# Side-chain replacements in a minibinder against curlin

The starting design was an 80-residue minibinder that laid its first helix and first strand against curlin from *Pararhodobacter marinus*. Neither the structures nor the binding outcomes rest on experiment; both are predictions.

Target sequence: MIAFPKAALLAAALAMPASLPLASPAEASGGISINIAPSNAREARLLRLGLAAYALHQDIETNGHVTQQGAHNAAGIAQGATDQAIIHQDGTGHTGTVSQTGGHNAYGLFQFGQNTTSHVSQTGGQTGLTVQFGW

Starting binder sequence: DENLEKALKKAFKFLKIIVETTGDLSEDEYLPATVTFSDGTEKPYKMSLFKSKKKKRYYVLKMISESNGETFTIEFEKEN

Computed backbone of the complex, before any changes:
């Protein structure tokens, strides 16, 4: 018996690295990141109040909170006493960090699906929201 | 874009809590939103999330592309 296409099967499996076109069907990971950054003080206050209301609704009593649902999710928050950070990961293989310096920052990072990655840095008085979906 | 619509539907299950507890933006109030796709492309949008005036138990997410004015509107039902 002659195993004629063994090298082709192995090459196909190994040839699916990150260098392939992003539009590869069904076998490629992909994602969408939606980043909301306020453009003025009113928008920043509304988003900050919204994040505080979300924390209250979820019974979150700390200024930094990580919620992880699923497997192989990693998260980290580095913040000061006047900062607020919420990380929510639902799914598999997410990595998310929020680093807050300079005080009075607020951030929400929400990751869904598979294999999203986000590293957020704030340097004082900043507010933002990121929602990611990976597949 | 079908993938953007799927992503927005999943995202706004969580963001409706913010609207329910803080009050909604008016239909004419927008937040800037940048959508980054997996190929690294960034597209600017503006976003509004508000209670539907026609369907009392629905929220409306409206996304308008800043580059070409294309509009996505998604309705989702308020959960008890």
């Amino acid at each position: 018996m002659i195993a004629f296409p063994k090298a082709a099967l192995l090459a196909a499996a190994l040839a699916m690295p990150a260098s392939l076109p992003l539009a590869s069907p069904a076998e490629a990971s992909g994602g969408i990141s939606i980043n909301i950054a306020p453009s003025n003080a009113r928008e920043a206050r509304l988003l900050r109040l919204g994040l505080a209301a979300y924390a209250l609704h979820q019974d979150i009593e700390t200024n930094g909170h990580v919620t992880q649902q699923g497997a192989h999710n990693a998260a980290g928050i580095a913040q000061g006493a006047t900062d607020q950070a919420i990380i929510h990961q639902d799914g598999t293989g997410h990595t998310g960090t929020v680093s807050q310096t300079g005080g009075h920052n607020a951030y929400g990072l929400f990751q869904f699906g598979q294999n999203t990655t986000s590293h957020v840095s704030q340097t004082g008085g900043q507010t933002g929201l990121t929602v990611q979906f990976g597949w | 874009d079908e993938n953007l619509e799927k992503a927005l539907k999943k995202a706004f299950k969580f963001l409706k809590i913010i609207v329910e507890t803080t009050g909604d933006l008016s239909e004419d109030e927008y937040l800037p939103a940048t959508v980054t796709f997996s190929d690294g492309t960034e597209k600017p949008y503006k976003m509004s999330l508000f209670k539907s005036k026609k369907k009392k138990r629905y929220y409306v997410l409206k996304m308008i592309s800043e580059s070409n004015g294309e509009t996505f509107t998604i309705e989702f039902e308020k959960e008890n």

The binder's helix ran from the target's strand residues Trp135, Phe133, Ile32 and Ile34 to its helical residues Ala53 and Tyr54. The binder's first strand and the following loop formed backbone hydrogen bonds with target Gly31, Ser33, Asn35 and Ala37, and binder Glu29 made a salt bridge with target Arg42. Each step altered the best design so far and was compared with it.

## I17S

With I17S, the design was predicted to bind better. In the binder's first helix, Ile17 had touched target Tyr54 and His57, whereas serine kept only Tyr54. Binder Asn3 and Leu4 gained contacts with target Ile32 and Ile34, respectively, so the smaller side chain may have let the helix settle differently. Ser17 was carried forward.

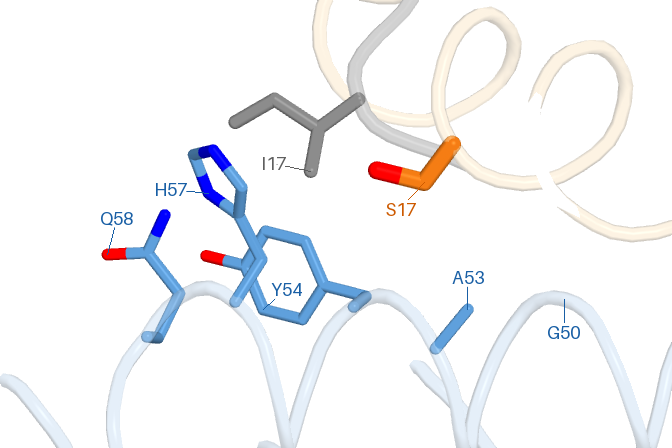
I17S near target Tyr54 and His57, with the old side chain gray, the new one orange and target residues blue. Throughout, dashed lines are the polar contacts of just the one model drawn; the text counts only contacts that most of the models share.

## K56P

K56P left predicted binding about the same. Neither lysine nor proline at this binder loop position held a steady target contact, which probably explains the tolerance. Lys56 stayed.

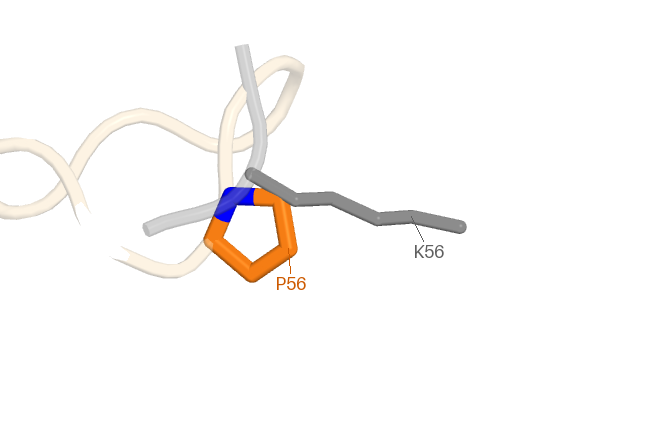
K56P, with the old binder overlaid on the new pose and no target residue close enough to draw.

## E29D

The calculation had no real preference for or against E29D. Aspartate, though shorter, preserved the salt bridge from this binder loop to target Arg42, suggesting that either acid could serve. Glu29 was retained.

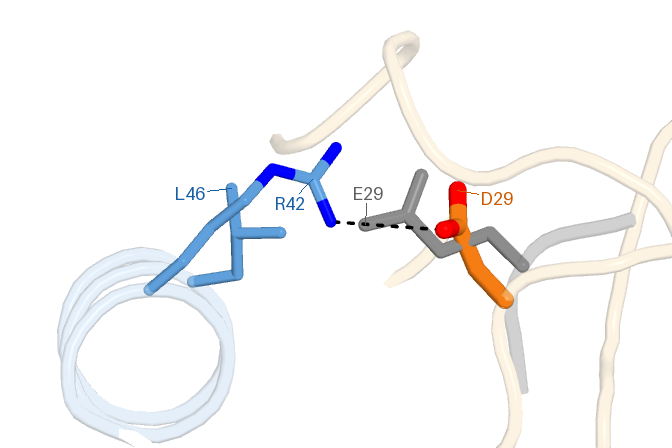
E29D beside target Arg42 and Leu46.

## T22N + F37Y

T22N + F37Y came out ahead in the prediction. Binder loop residue 22 still met target Leu46, and strand residue 37 still met target Ile32, while binder Ile18 and Pro32 lost contact with target Gly50 and Pro38, respectively. These contacts did not explain the gain, and neither replacement could be credited alone. Both were carried forward.

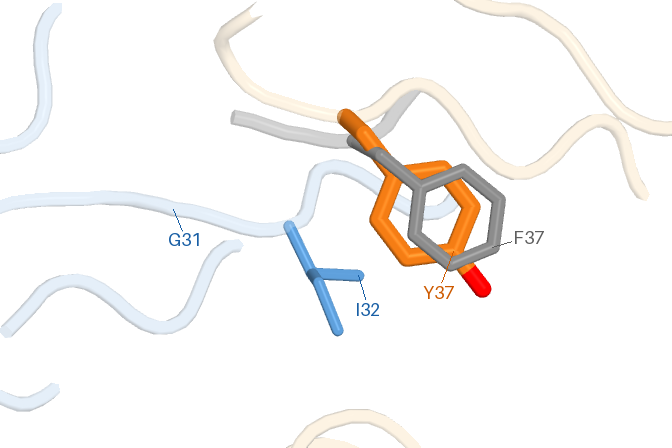
F37Y beside target Gly31 and Ile32.

## L4P + A33E

The modelled interaction became much weaker with L4P + A33E, and the variant could not be placed reliably. Binder Leu4 had rested against target Ile32 and Ile34, while Ala33 in the strand had grazed target Ile34, Asn35 and Ile36. Proline may have disturbed the helix and its hydrophobic contact, or glutamate may have suited the strand pairing poorly. The pair was dropped.

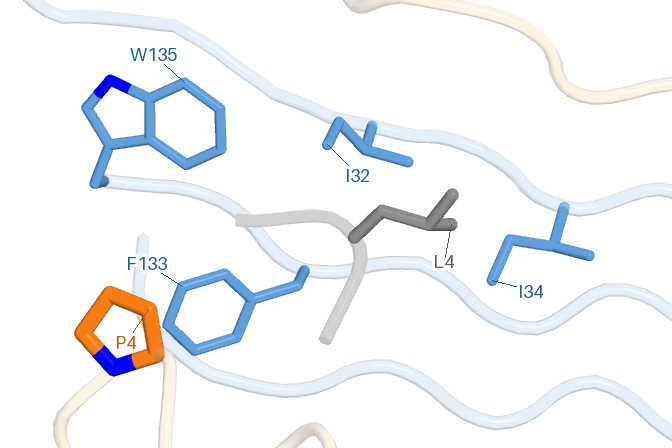
L4P overlaid on the earlier pose, near target Ile32, Ile34, Phe133 and Trp135.

## L31V + Y37T

L31V + Y37T was strongly disfavored by the calculation, which found no dependable binding position. Near opposite ends of the binder's first strand, Leu31 had contacted target Glu43 and Tyr37 had covered target Ile32. Both new side chains were smaller and may have left gaps, though their effects could not be separated. Neither was kept.

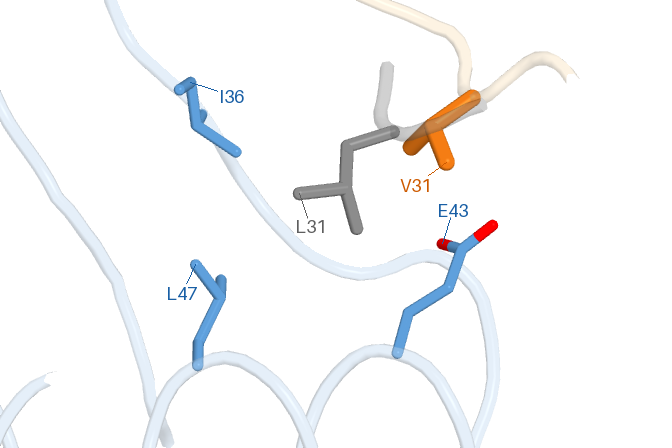
L31V overlaid on the earlier pose, near target Ile36, Glu43 and Leu47.

## V35I

The V35I variant was expected to be a weaker binder. Val35 in the binder's strand had only brushed target Ile32, Ser33 and Ile34, whereas isoleucine made fuller contact with Ile34. The extra methylene may have crowded the paired strands. Val35 stayed.

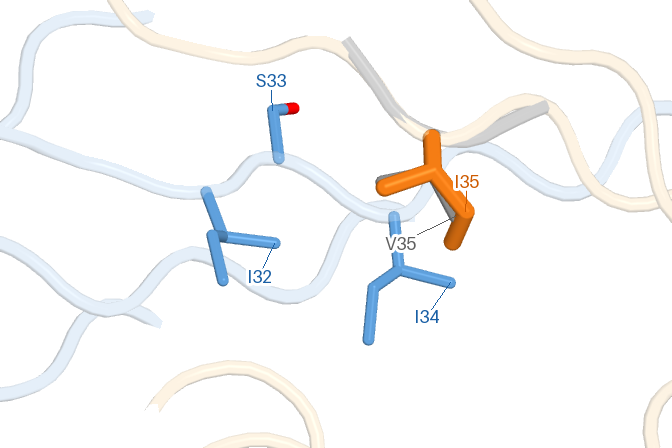
V35I beside target Ile32, Ser33 and Ile34.

## F14E + S38T

F14E + S38T fell far behind in the prediction, and its placement on the target was uncertain. Phe14 in the binder's helix had sat among target Gly50, Leu51, Tyr54, Phe110 and Leu129, a largely nonpolar pocket where a carboxylate would probably be costly. Threonine could also have disturbed the binder loop where Ser38 had met target Gly30 and hydrogen-bonded to Gly31. Both replacements were discarded.

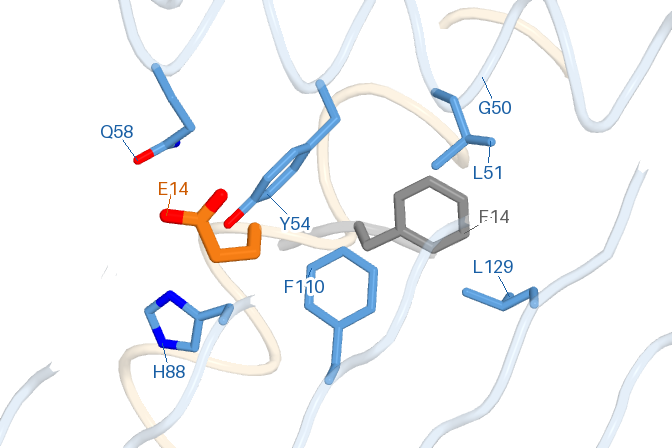
F14E overlaid on the earlier pose, among target Gly50, Leu51, Tyr54, Phe110 and Leu129.

## L31Y

L31Y was predicted to bind much worse. Tyrosine kept the strand's contact with target Glu43 and also reached target Ile36, but binder Lys6 lost target Phe133 and binder Ser38 lost its close fit against target Gly31. These distant losses suggested that the bulky ring had shifted the binder. Leu31 was retained.

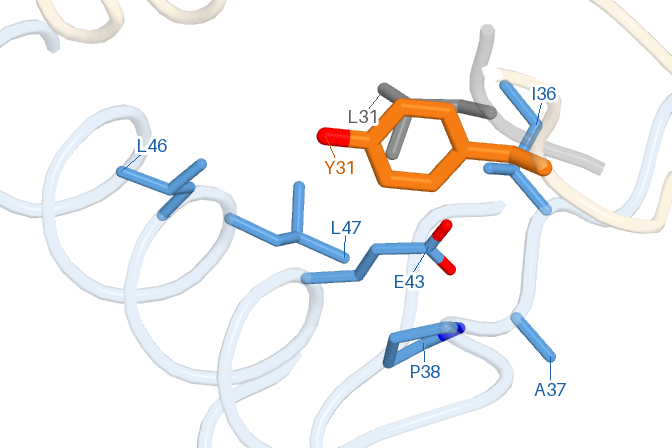
L31Y near target Ile36, Glu43 and Leu47.

## F14L + P32F

F14L + P32F came out roughly level in the prediction. Leucine still reached target Tyr54, Phe110 and Leu129, but no longer Gly50 or Leu51. In the binder's strand, Phe32 formed a backbone hydrogen bond with target Ala37, which Pro32 had only skimmed, and Val35 gained contact with target Ile34. A loss and a gain may have cancelled. The pair was not adopted.

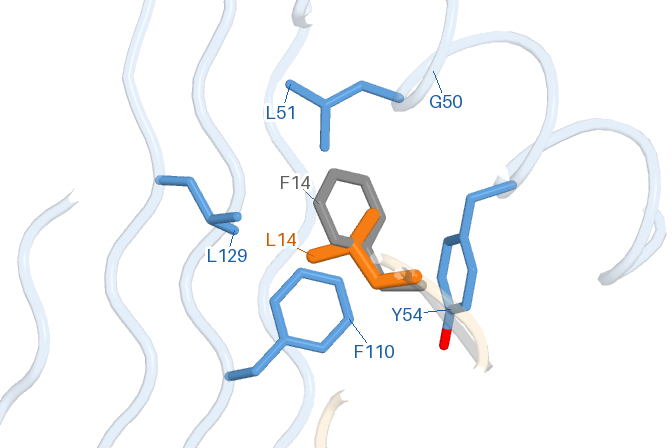
F14L among target Gly50, Leu51, Tyr54, Phe110 and Leu129.

## K10L + Y37F

The calculation disfavored K10L + Y37F. In the binder's helix, Lys10 had lain against target Phe112, and leucine touched both Phe112 and Phe133. Binder residue 37 kept its contact with target Ile32 without the hydroxyl. The contacts neither explained the decline nor showed which replacement caused it, and both were dropped.

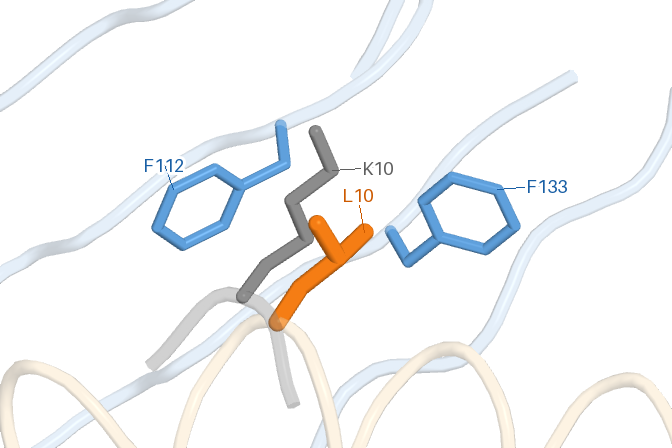
K10L beside target Phe112 and Phe133.

## K10V

With K10V, the modelled interaction weakened. Like leucine, valine touched target Phe133 as well as Phe112, but binder Lys6 lost its contact with Phe133. Lysine's long, flexible chain and positive charge may have suited these aromatic rings better than either branched hydrophobic residue. Lys10 stayed.

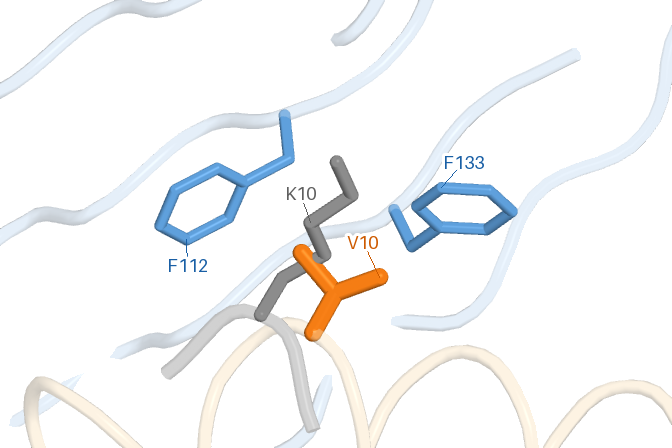
K10V beside target Phe112 and Phe133.

## Y30E

Y30E was expected to make a much stronger binder. Both tyrosine and glutamate at this position in the binder's first strand made only glancing contact with target Glu43, so direct contacts did not account for the gain. An effect on overall charge or on the binder's own conformation was possible. Glu30 was carried forward.

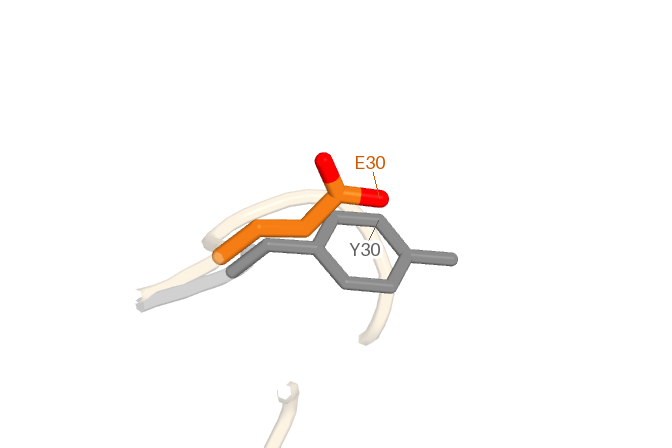
Y30E, with no target residue close enough to draw.

## L4I + K6R

Predicted binding was essentially unchanged by L4I + K6R. In the binder's helix, isoleucine kept Leu4's contact with target Ile32 but not Ile34. Arginine lay against target Phe133 as Lys6 had, while binder Lys10 lost that ring. Both replacements preserved side-chain character, which may explain the tolerance. Neither was adopted.

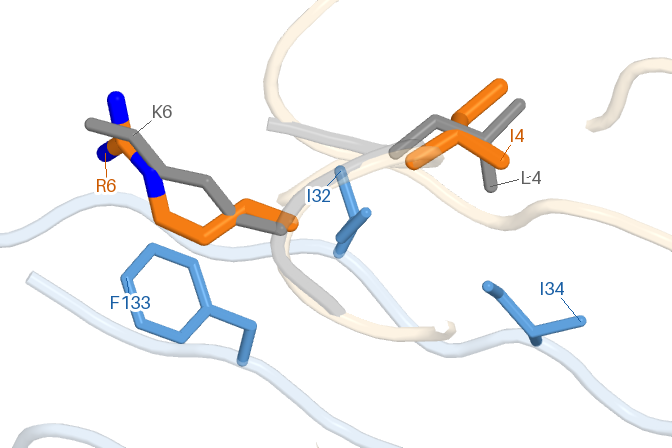
L4I + K6R near target Ile32, Ile34 and Phe133.

## N3P + K13P

N3P + K13P was neither favored nor disfavored by the calculation. Pro3 touched target Trp135 as Asn3 had. Binder Lys13 had grazed target Tyr54 and Gln58, Pro13 grazed only Tyr54, and binder Lys10 lost target Phe133. Proline is often tolerated at the start of a helix, but the contacts did not explain its acceptance mid-helix. The pair was not kept.

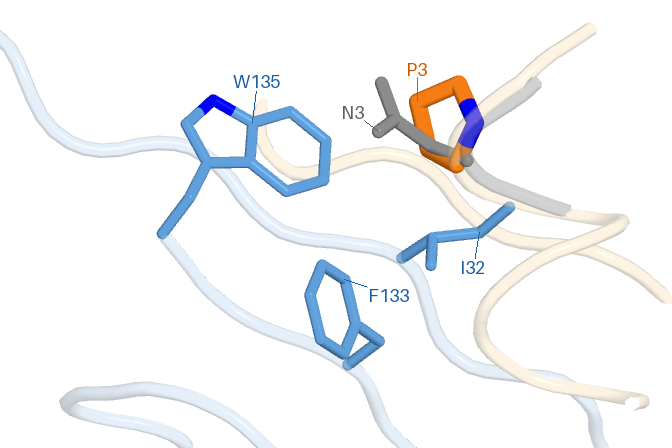
N3P near target Ile32, Phe133 and Trp135.

## M47I

M47I came out behind in the prediction. In the binder's second strand, both methionine and isoleucine contacted target Ile36, and binder Leu31 also gained contact with it in the variant. The stiffer, β-branched side chain may have fitted less well than flexible methionine. Met47 was retained.

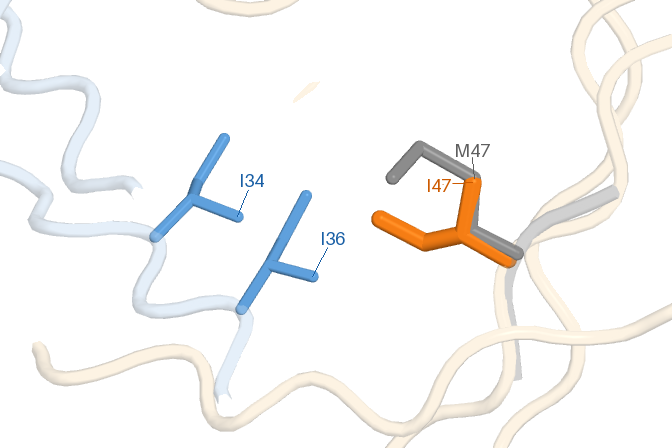
M47I near target Ile34 and Ile36.

## The resulting design

The best design overall carried I17S + T22N + F37Y + Y30E and was predicted to bind far better than the starting design, with a confidently modelled interface.

Final binder sequence: DENLEKALKKAFKFLKSIVETNGDLSEDEELPATVTYSDGTEKPYKMSLFKSKKKKRYYVLKMISESNGETFTIEFEKEN

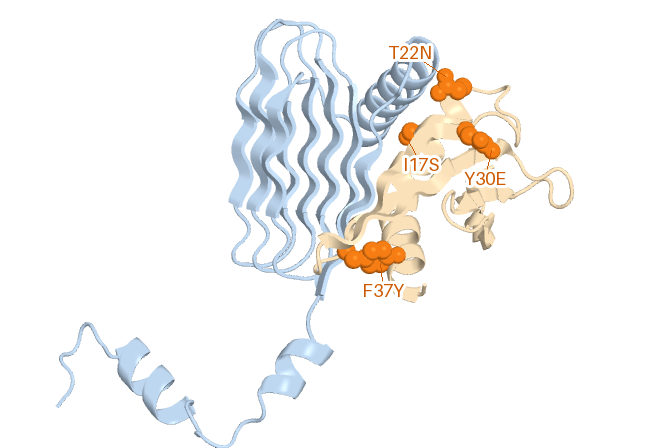
The whole final complex, with the target pale blue, the binder pale orange and side chains that differ from the start as orange spheres.

## What the predictions favored at this site

The modelled interface rested on a helix and a strand. Along the binder's helix, the predictions favored a design with aliphatic Leu4 against target Ile32 and Ile34, long basic side chains at 6 and 10 against target Phe133 and Phe112, and hydrophobic Phe14 in the pocket lined by target Tyr54, Phe110 and Leu129. Small Ser17 was preferred to isoleucine beside target Tyr54.

Binder Thr34, Thr36 and Ser38 supplied backbone hydrogen bonds to target Asn35, Ser33 and Gly31. Around this pairing, fit appeared to matter more than added bulk, with leucine preferred at binder position 31, valine at 35 and methionine at 47. Either acid at 29 paired with target Arg42, and glutamate was strongly favored over tyrosine at 30, for unclear reasons. Asn22, which hydrogen-bonded to the backbone of target Leu46 in the final model, and Tyr37, over target Ile32, were favored only as a pair.

The predictions argued against tyrosine at binder position 31, isoleucine at 35 or 47, and valine at 10. Proline at 4, glutamate at 14 or 33, smaller residues at 31 or 37, and threonine at 38 also warranted caution, although each appeared only within a strongly disfavored pair.